# Mutating a nanobody against a Lactobacillaceae acylphosphatase

## The starting design

The starting design was a 113-residue nanobody, modelled against a helix and the neighbouring strands of a Lactobacillaceae acylphosphatase. All structures and binding effects described here were computed, and none was measured.

Target sequence: MLNYLILVSGRVQGVGFRYFTWQLAKDAGLMGTVRNLDDGRVEIVAQGPAKALRQFLFSIKAGPSPYAKVTKVQVKEQNLADFSSFEITN

Starting nanobody: EVQLVESGGGVVQPGGSLRLSCVASRIDYIMELMAWYRQTPGNQRDWLATINEDGDADYADSVKGRFTVSRDNAKNTVYLQMNSLRPEDTALYYCRDLLEGYWGQGTLVTVSS

Predicted complex (target, then binder):
């Protein structure tokens, strides 16, 4: 079990990216949150098995559609937290 | 198919410095999202730092301010500069590709008087 803080840059707000992320995380059995940041980035906290997180990162970097464009990601490993679901928080 | 090879480990005294290098075995391999870890006997690997293709870096609190991760794309190499080394930094140091999941074999760092 690992916890990643993932910061996603690009054209990622107002393009359905948070809904894509939520669906992807649910399908992968990951817990955590996704939200828009005031600086135009999307913040993801994702917690789960290492293999699921690696596949999730790969899919996030590839992006969901021609309307969303991921230009870079940043990853920080965090301590495990208590989550019961994956939520969009704003 | 791809091997990550760490180098630069060795024995240093407390307060000393080392620079670790991580290279891929294939020249056509692109290092996108890379991280450094370390491991002491009987423990899990601890995350230290991550660097993306643009050079943006993030650090664990335990090494922030002492360690610097960097990259040289012309040499297809990622570095870990370790300064102000302490005995508790003694460990086997690994690089990893976070997208592809590859690990290196590790390079040993020993900090002792």
């Amino acid at each position: 079990m690992l916890n990643y803080l993932i910061l996603v840059s690009g054209r990622v707000q107002g393009v359905g990216f948070r809904y894509f992320t939520w669906q992807l995380a649910k399908d992968a059995g990951l817990m955590g949150t996704v939200r828009n940041l005031d600086d135009g980035r999307v913040e993801i906290v994702a917690q789960g098995p290492a293999k699921a997180l690696r596949q999730f990162l790969f899919s996030i970097k590839a992006g969901p559609s021609p309307y969303a464009k991921v230009t870079k990601v940043q990853v920080k490993e965090q301590n495990l937290a208590d989550f019961s679901s994956f939520e969009i928080t704003n | 198919e791809v091997q990550l090879v760490e180098s630069g480990g060795g024995v240093v005294q407390p307060g000393g410095s080392l620079r670790l290098s991580c290279v891929a075995s294939r020249i056509d391999y692109i290092m996108e999202l890379m991280a450094w870890y370390r491991q002491t006997p009987g423990n899990q690997r601890d995350w230290l730092a991550t660097i993306n293709e643009d050079g943006d870096a993030d650090y664990a609190d335990s090494v922030k301010g002492r360690f610097t991760v960097s990259r040289d794309n012309a040499k297809n190499t990622v570095y870990l500069q370790m300064n102000s080394l302490r005995p508790e930094d003694t460990a086997l140091y690994y690089c990893r590709d976070l997208l592809e999941g590859y690990w290196g074999q590790g390079t040993l760092v020993t900090v002792s008087s």

Numbering runs sequentially along each chain rather than following an antibody scheme, and mutations always refer to the nanobody.

CDR2 lay along a target strand, with Thr50 and Asn52 hydrogen bonding to the backbone of the target's Val75 and Val73. Its Glu53 and Asp56 formed salt bridges with the target's Lys61 and Lys72. Leu33 in CDR1 and Leu98 in CDR3 packed on the target's Val75, while Leu99 rested against Leu57 and Lys61 of the helix. From the framework, Tyr37 hydrogen bonded to the target's Glu77, and Trp47 covered Lys76 and Glu77. The nanobody's Arg96 sat near a like charge, the target's Arg54.

Each candidate was made from the baseline, the best design at that point, and compared with it.

## CDR2 along the strand

Asp56→Ser came out behind in the prediction. The aspartate had paired with the target's Lys72 and packed on Gln74, whereas serine offered only a hydrogen bond to Lys72. A short, neutral side chain was probably a poor trade for a complementary charge.

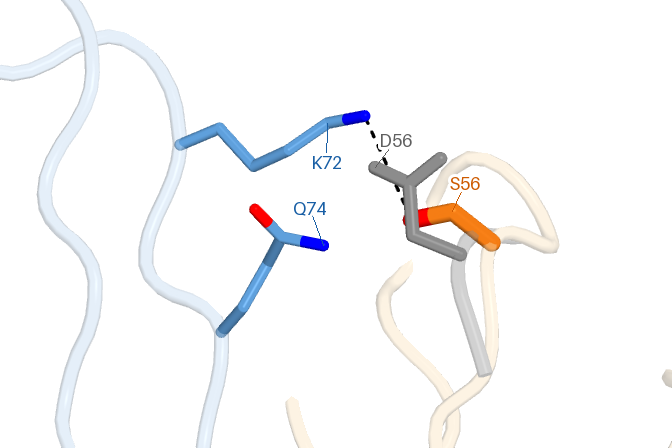
Asp56→Ser beside target Lys72 and Gln74, with the old side chain in gray, the new one in orange and target residues in blue. In every panel, a dashed line is a polar contact in that particular model; the text goes by what most predictions agree on, which may be fewer bonds.

Asn52→Arg/Glu100→Gln scored far below the baseline and gave no reliable pose. Asn52 had bonded to the target's Val73 backbone, while Glu100 only grazed Arg54 and Phe58. A long, positive arginine may fit badly so close to the target's Lys72, though the two mutations were not separated.

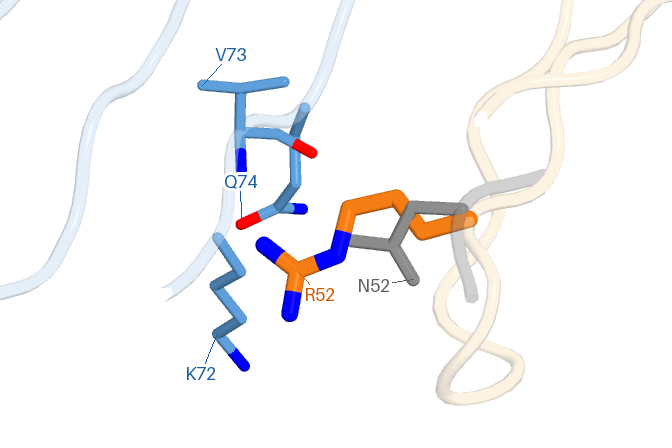
Asn52→Arg near target Lys72, Val73 and Gln74, with the variant laid onto the earlier pose.

## CDR3 and CDR1 around the helix

Glu100→Leu was predicted to strengthen binding and became the baseline. Both side chains made only glancing contact with the target's Arg54 and Phe58, so the contacts did not explain the gain. Leucine may simply suit the surroundings of an aromatic ring better than a carboxylate does.

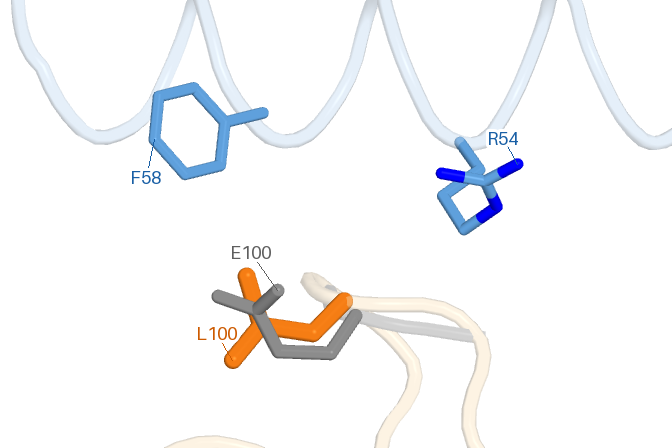
Glu100→Leu near target Arg54 and Phe58.

Leu33→Ile/Asp54→His came out ahead in the prediction, and both mutations were carried forward. In the preceding baseline's model, Leu33 had rested on the target's Leu57; isoleucine instead met Lys61, Val73 and Val75, spanning helix and strand. His54 packed on the target's Lys72, which the aspartate had hardly reached, and the nanobody's Glu32 gained a salt bridge to Lys61. Fuller packing plausibly helped, but neither mutation could be credited alone.

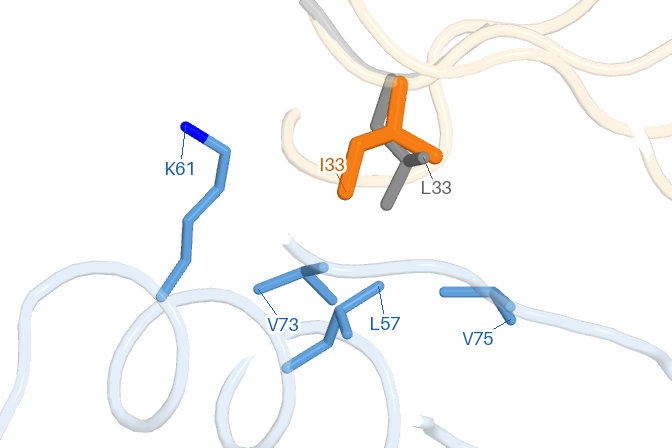
Leu33→Ile among target Leu57, Lys61, Val73 and Val75.

With Leu100→Ile, predicted affinity was lower. In the new baseline, Leu100 had settled against the target's Phe58. Isoleucine only brushed Arg54, and neighbouring Leu99 lost its own contact with Phe58. The two isomers are similarly hydrophobic, so shape was the likely issue, as isoleucine branches closer to the backbone.

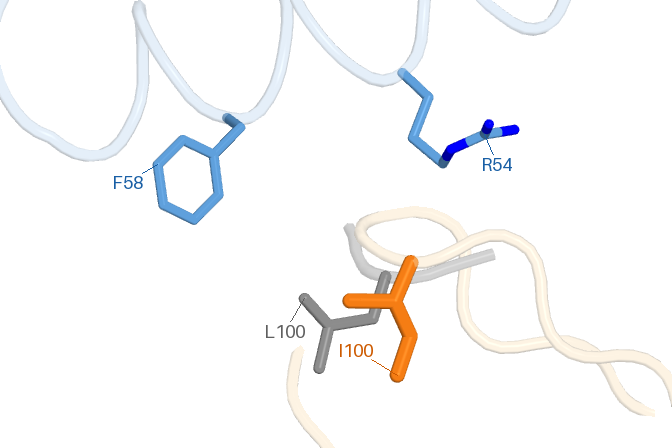
Leu100→Ile near target Arg54 and Phe58.

Gly101→Phe scored below the baseline. Glycine had scarcely reached the target's Arg54, while the new ring packed on both Lys51 and Arg54, and the nanobody's Arg96 no longer sat close to Arg54. Those changes looked favorable and left the result unexplained. The loop may have needed glycine's backbone freedom.

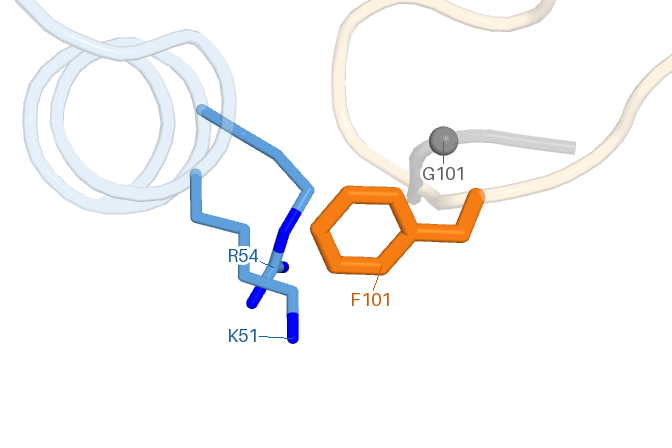
Gly101→Phe beside target Lys51 and Arg54.

## CDR2 and CDR3 around the strand's side chains

Asp56→Arg/Tyr59→Ile was predicted to destabilize the complex greatly, and no dependable pose emerged. Arginine put a positive charge where aspartate had paired with the target's Lys72, while Tyr59 had been only marginally in touch with Lys76. Repulsion would fit the earlier serine result, although losing the tyrosine may also have mattered.

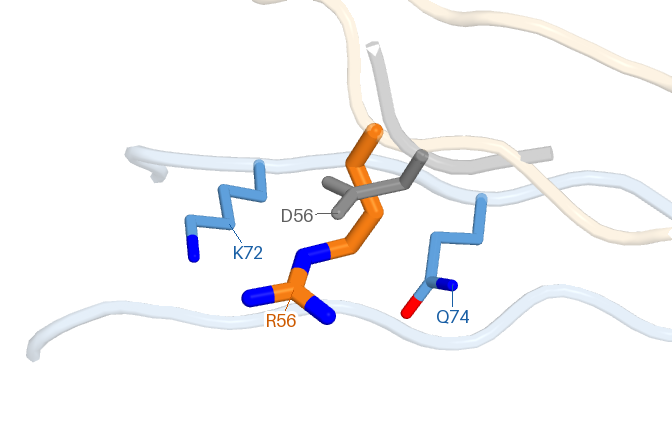
Asp56→Arg near target Lys72 and Gln74.

Asp58→Asn/Arg96→Lys scored about level with the baseline, which was retained. Asn58 skimmed the target's Gln74, Val75 and Lys76 just as aspartate had. Lys96 lightly touched the target's Tyr4 and avoided arginine's close approach to Arg54, but Leu99 lost its packing on Phe58. These effects may have cancelled, or each may have been small.

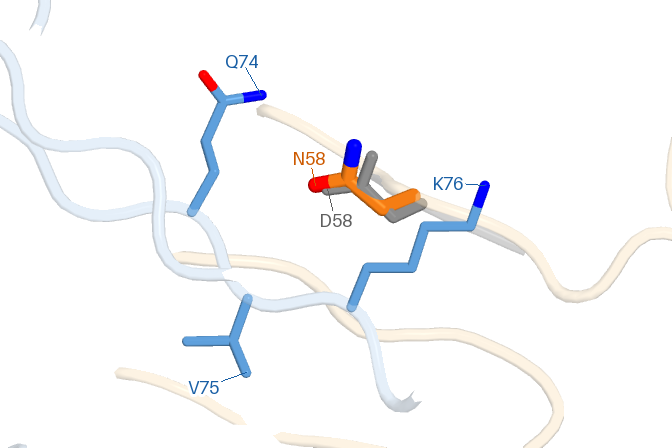
Asp58→Asn beside target Gln74, Val75 and Lys76.

His54→Ser/Leu98→Gln came out far behind in the prediction, without a credible pose. Serine removed the ring that had lain on the target's Lys72, and glutamine brought a polar amide to the spot where leucine had covered Val75. Either could have been costly, since an amide against a hydrocarbon surface finds no hydrogen-bond partner.

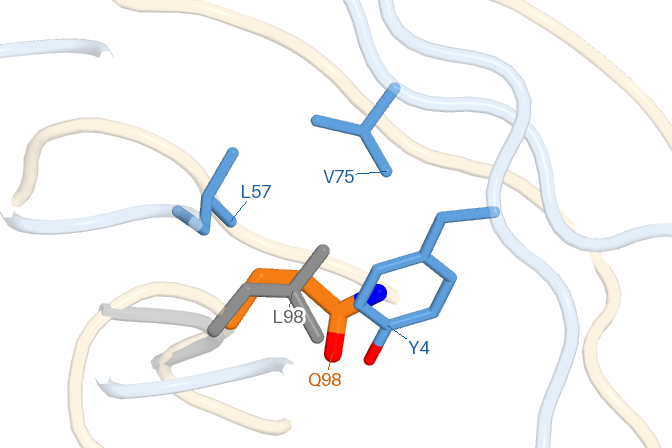
Leu98→Gln near target Tyr4, Leu57 and Val75, with the variant laid onto the earlier pose.

Predicted affinity was much lower for Asp58→Lys/Tyr59→Val, which also could not be placed reliably. The original residues had only skirted the target's Gln74 to Lys76 stretch, so lost contacts explained little. Lysine might have been repelled by the target's Lys76, or Tyr59 might have supported the nanobody's own fold. Both candidates that replaced this tyrosine fared badly, but each also introduced a positive charge.

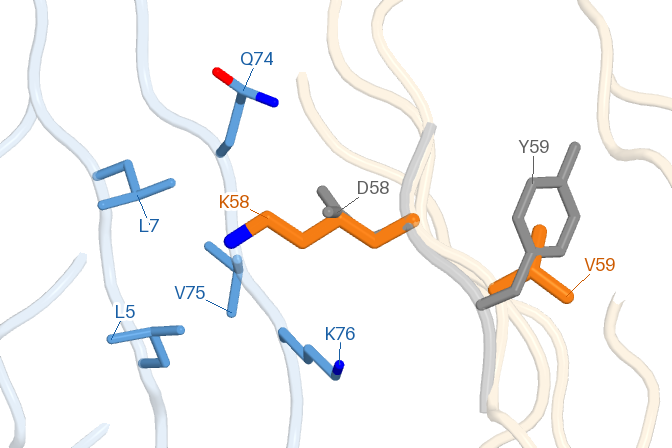
Asp58→Lys/Tyr59→Val near target Leu5, Leu7, Gln74, Val75 and Lys76, with the variant laid onto the earlier pose.

## The CDR3 leucines

Leu100→Glu, a return to the starting residue, was predicted to weaken binding. Packing on the target's Phe58 gave way to a faint contact with Arg54, and no salt bridge formed despite the opposite charges. Together with the isoleucine result, this suggested that the position benefited from a nonpolar side chain shaped to reach the ring.

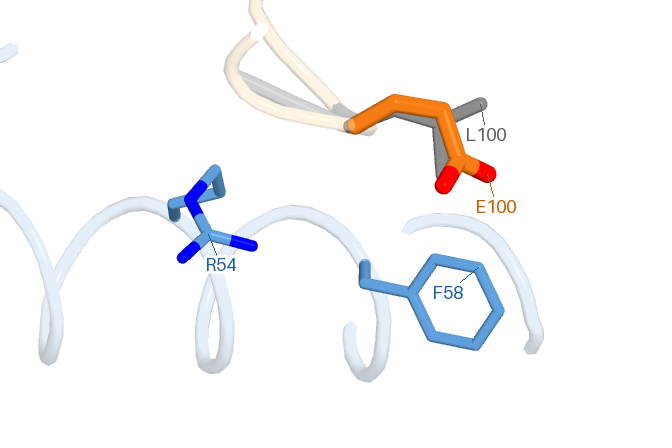
Leu100→Glu near target Arg54 and Phe58.

Leu98→Val scored far below the baseline. Leucine had packed on the target's Val75, but valine held no consistent contact with the target. The nanobody shifted its pose, and Leu99 came off Phe58. Valine is one carbon smaller and branches earlier, so it probably could not bridge the gap to the strand.

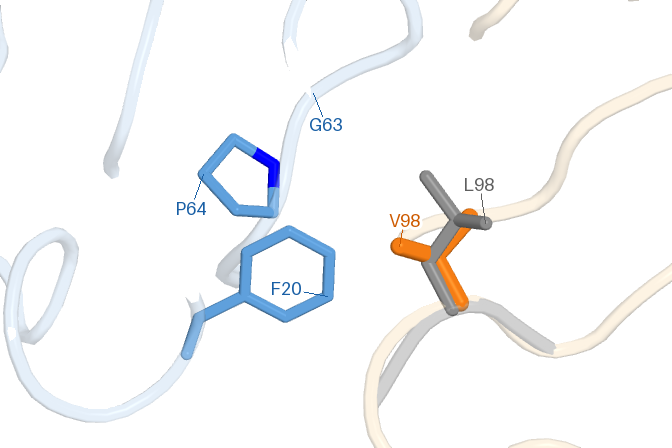
Leu98→Val with target Phe20, Gly63 and Pro64, and the old binder laid onto the new pose.

## Position 52 and the strand backbone

Asn52→Leu/Arg96→Lys was predicted to weaken binding sharply, leaving the pose uncertain. Leucine's side chain could not reproduce the hydrogen bond from Asn52 to the target's Val73 backbone. Lys96 retained the positive charge that had sat near the target's Arg54, and it had already appeared in a pair that changed little, so suspicion fell on position 52.

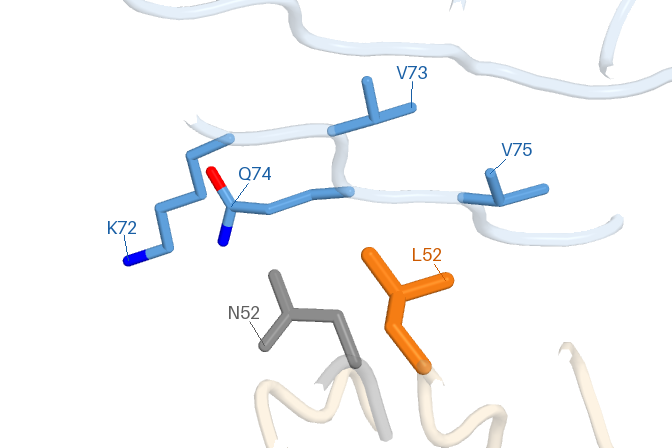
Asn52→Leu near target Lys72, Val73, Gln74 and Val75.

Asn52→Leu alone also came out far behind in the prediction, again with no trustworthy pose. This mutation was therefore enough to do the damage. Leucine is roughly asparagine's size, which pointed to the missing polar group and its bond to the target's Val73.

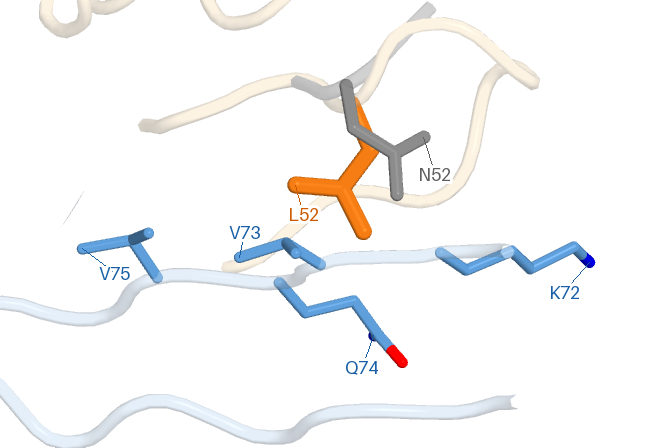
Asn52→Leu near target Lys72, Val73, Gln74 and Val75, with the variant laid onto the earlier pose.

For Asn52→Asp, predicted affinity was far lower. Aspartate lost the backbone hydrogen bond and merely grazed the target's Lys72 and Val73. The Glu32 salt bridge to Lys61 disappeared too, as did the packing of Ile33 on Val75 and Asp56 on Gln74. Aspartate has nearly asparagine's shape but lacks its hydrogen-bond donor, so the amide probably held this region in register. Arginine does carry donors, but presumably at the wrong distance.

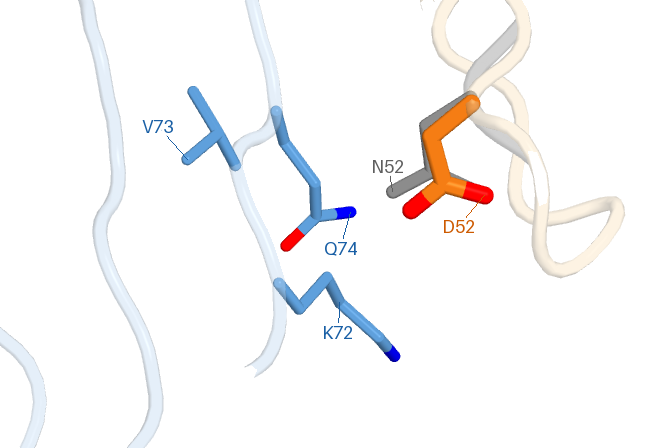
Asn52→Asp beside target Lys72, Val73 and Gln74.

## Between helix and strand

Ile33→Tyr/Asp58→Gln scored far below the baseline and yielded no convincing pose. Isoleucine had fitted among the target's Lys61, Val73 and Val75, where a tyrosine ring may have been too bulky. Asp58 was peripheral and an amide there had been tolerated in another pair, making the tyrosine the likelier, though unproven, cause.

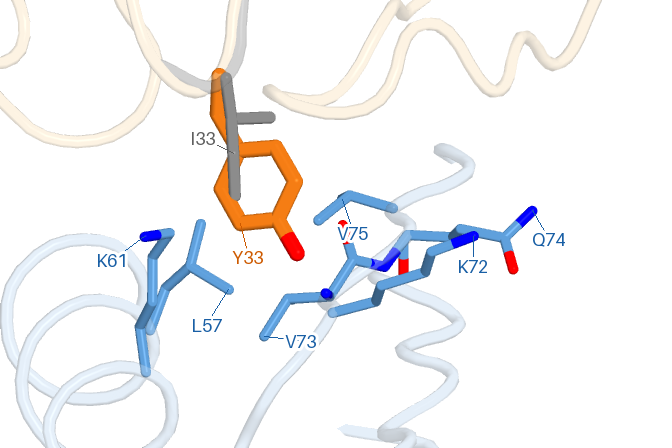
Ile33→Tyr near target Leu57, Lys61 and Lys72 through Val75, with the variant laid onto the earlier pose.

Leu98→His/Leu99→Gly was predicted to destabilize the complex severely, and its placement was unreliable. Histidine put a polar ring in place of the leucine on the target's Val75, while glycine removed the side chain that had covered Leu57, Phe58 and Lys61. Much of CDR3's hydrophobic surface went at once, so each mutation's share was unknown.

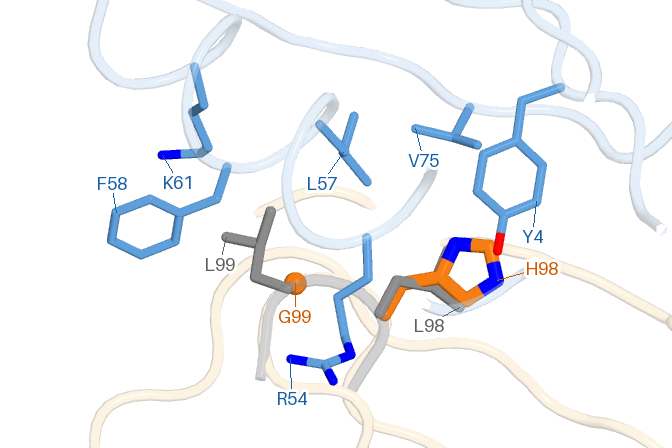
Leu98→His/Leu99→Gly near target Tyr4, Arg54, Leu57, Phe58, Lys61 and Val75, with the variant laid onto the earlier pose.

Glu53→Tyr came out far behind in the prediction, with no well-defined pose. Glutamate had formed a salt bridge with the target's Lys61, which neutral tyrosine could not supply. The lost charge, the added bulk or both may have been responsible, even with Glu32 still available to pair with that lysine.

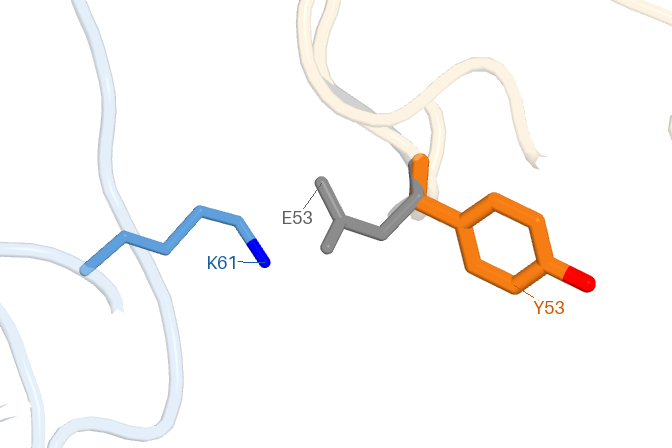
Glu53→Tyr near target Lys61, with the variant laid onto the earlier pose.

## What this surface wants from a binder

The best design carried Leu33→Ile/Asp54→His/Glu100→Leu. It scored far above the starting nanobody in the prediction, and its interface was modelled with confidence.

Final nanobody: EVQLVESGGGVVQPGGSLRLSCVASRIDYIMEIMAWYRQTPGNQRDWLATINEHGDADYADSVKGRFTVSRDNAKNTVYLQMNSLRPEDTALYYCRDLLLGYWGQGTLVTVSS

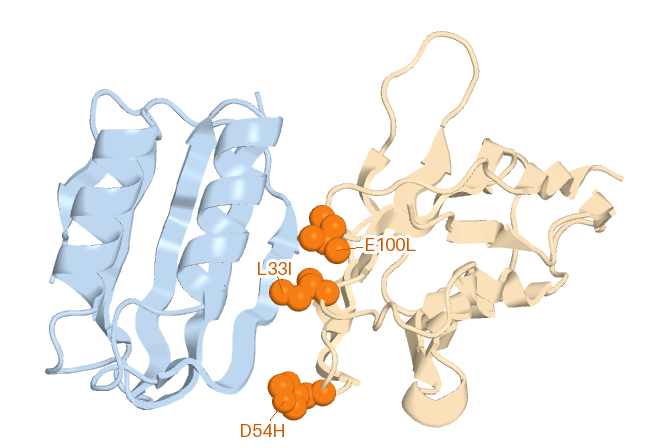
The final complex, with the target in pale blue, the nanobody in pale orange and side chains that differ from the start as orange spheres.

The predictions favored a precise polar partner for the target's strand, above all Asn52 bonding to the Val73 backbone. Thr50 bonded to the same strand and framework Tyr37 and Trp47 met its far end, though none of those three was varied.

Over the target's Leu57, Phe58, Val73 and Val75, the models preferred aliphatic side chains of the right reach: Ile33 between helix and strand, Leu98 on Val75, and Leu99 and Leu100 on the helix. Around that patch they favored acids facing the target's lysines, with Glu32 and Glu53 at Lys61 and Asp56 at Lys72. His54 also packed on Lys72, although its benefit was never separated from that of Ile33.

The predictions argued against replacing the amide at position 52, removing the charges at 53 or 56, substituting β-branched residues for Leu98 or Leu100, and putting a bulky ring at 101. On the less direct evidence of paired mutations, they also disfavored new positive charges in CDR2, replacing Tyr59, an aromatic ring at 33 and polar residues at 98.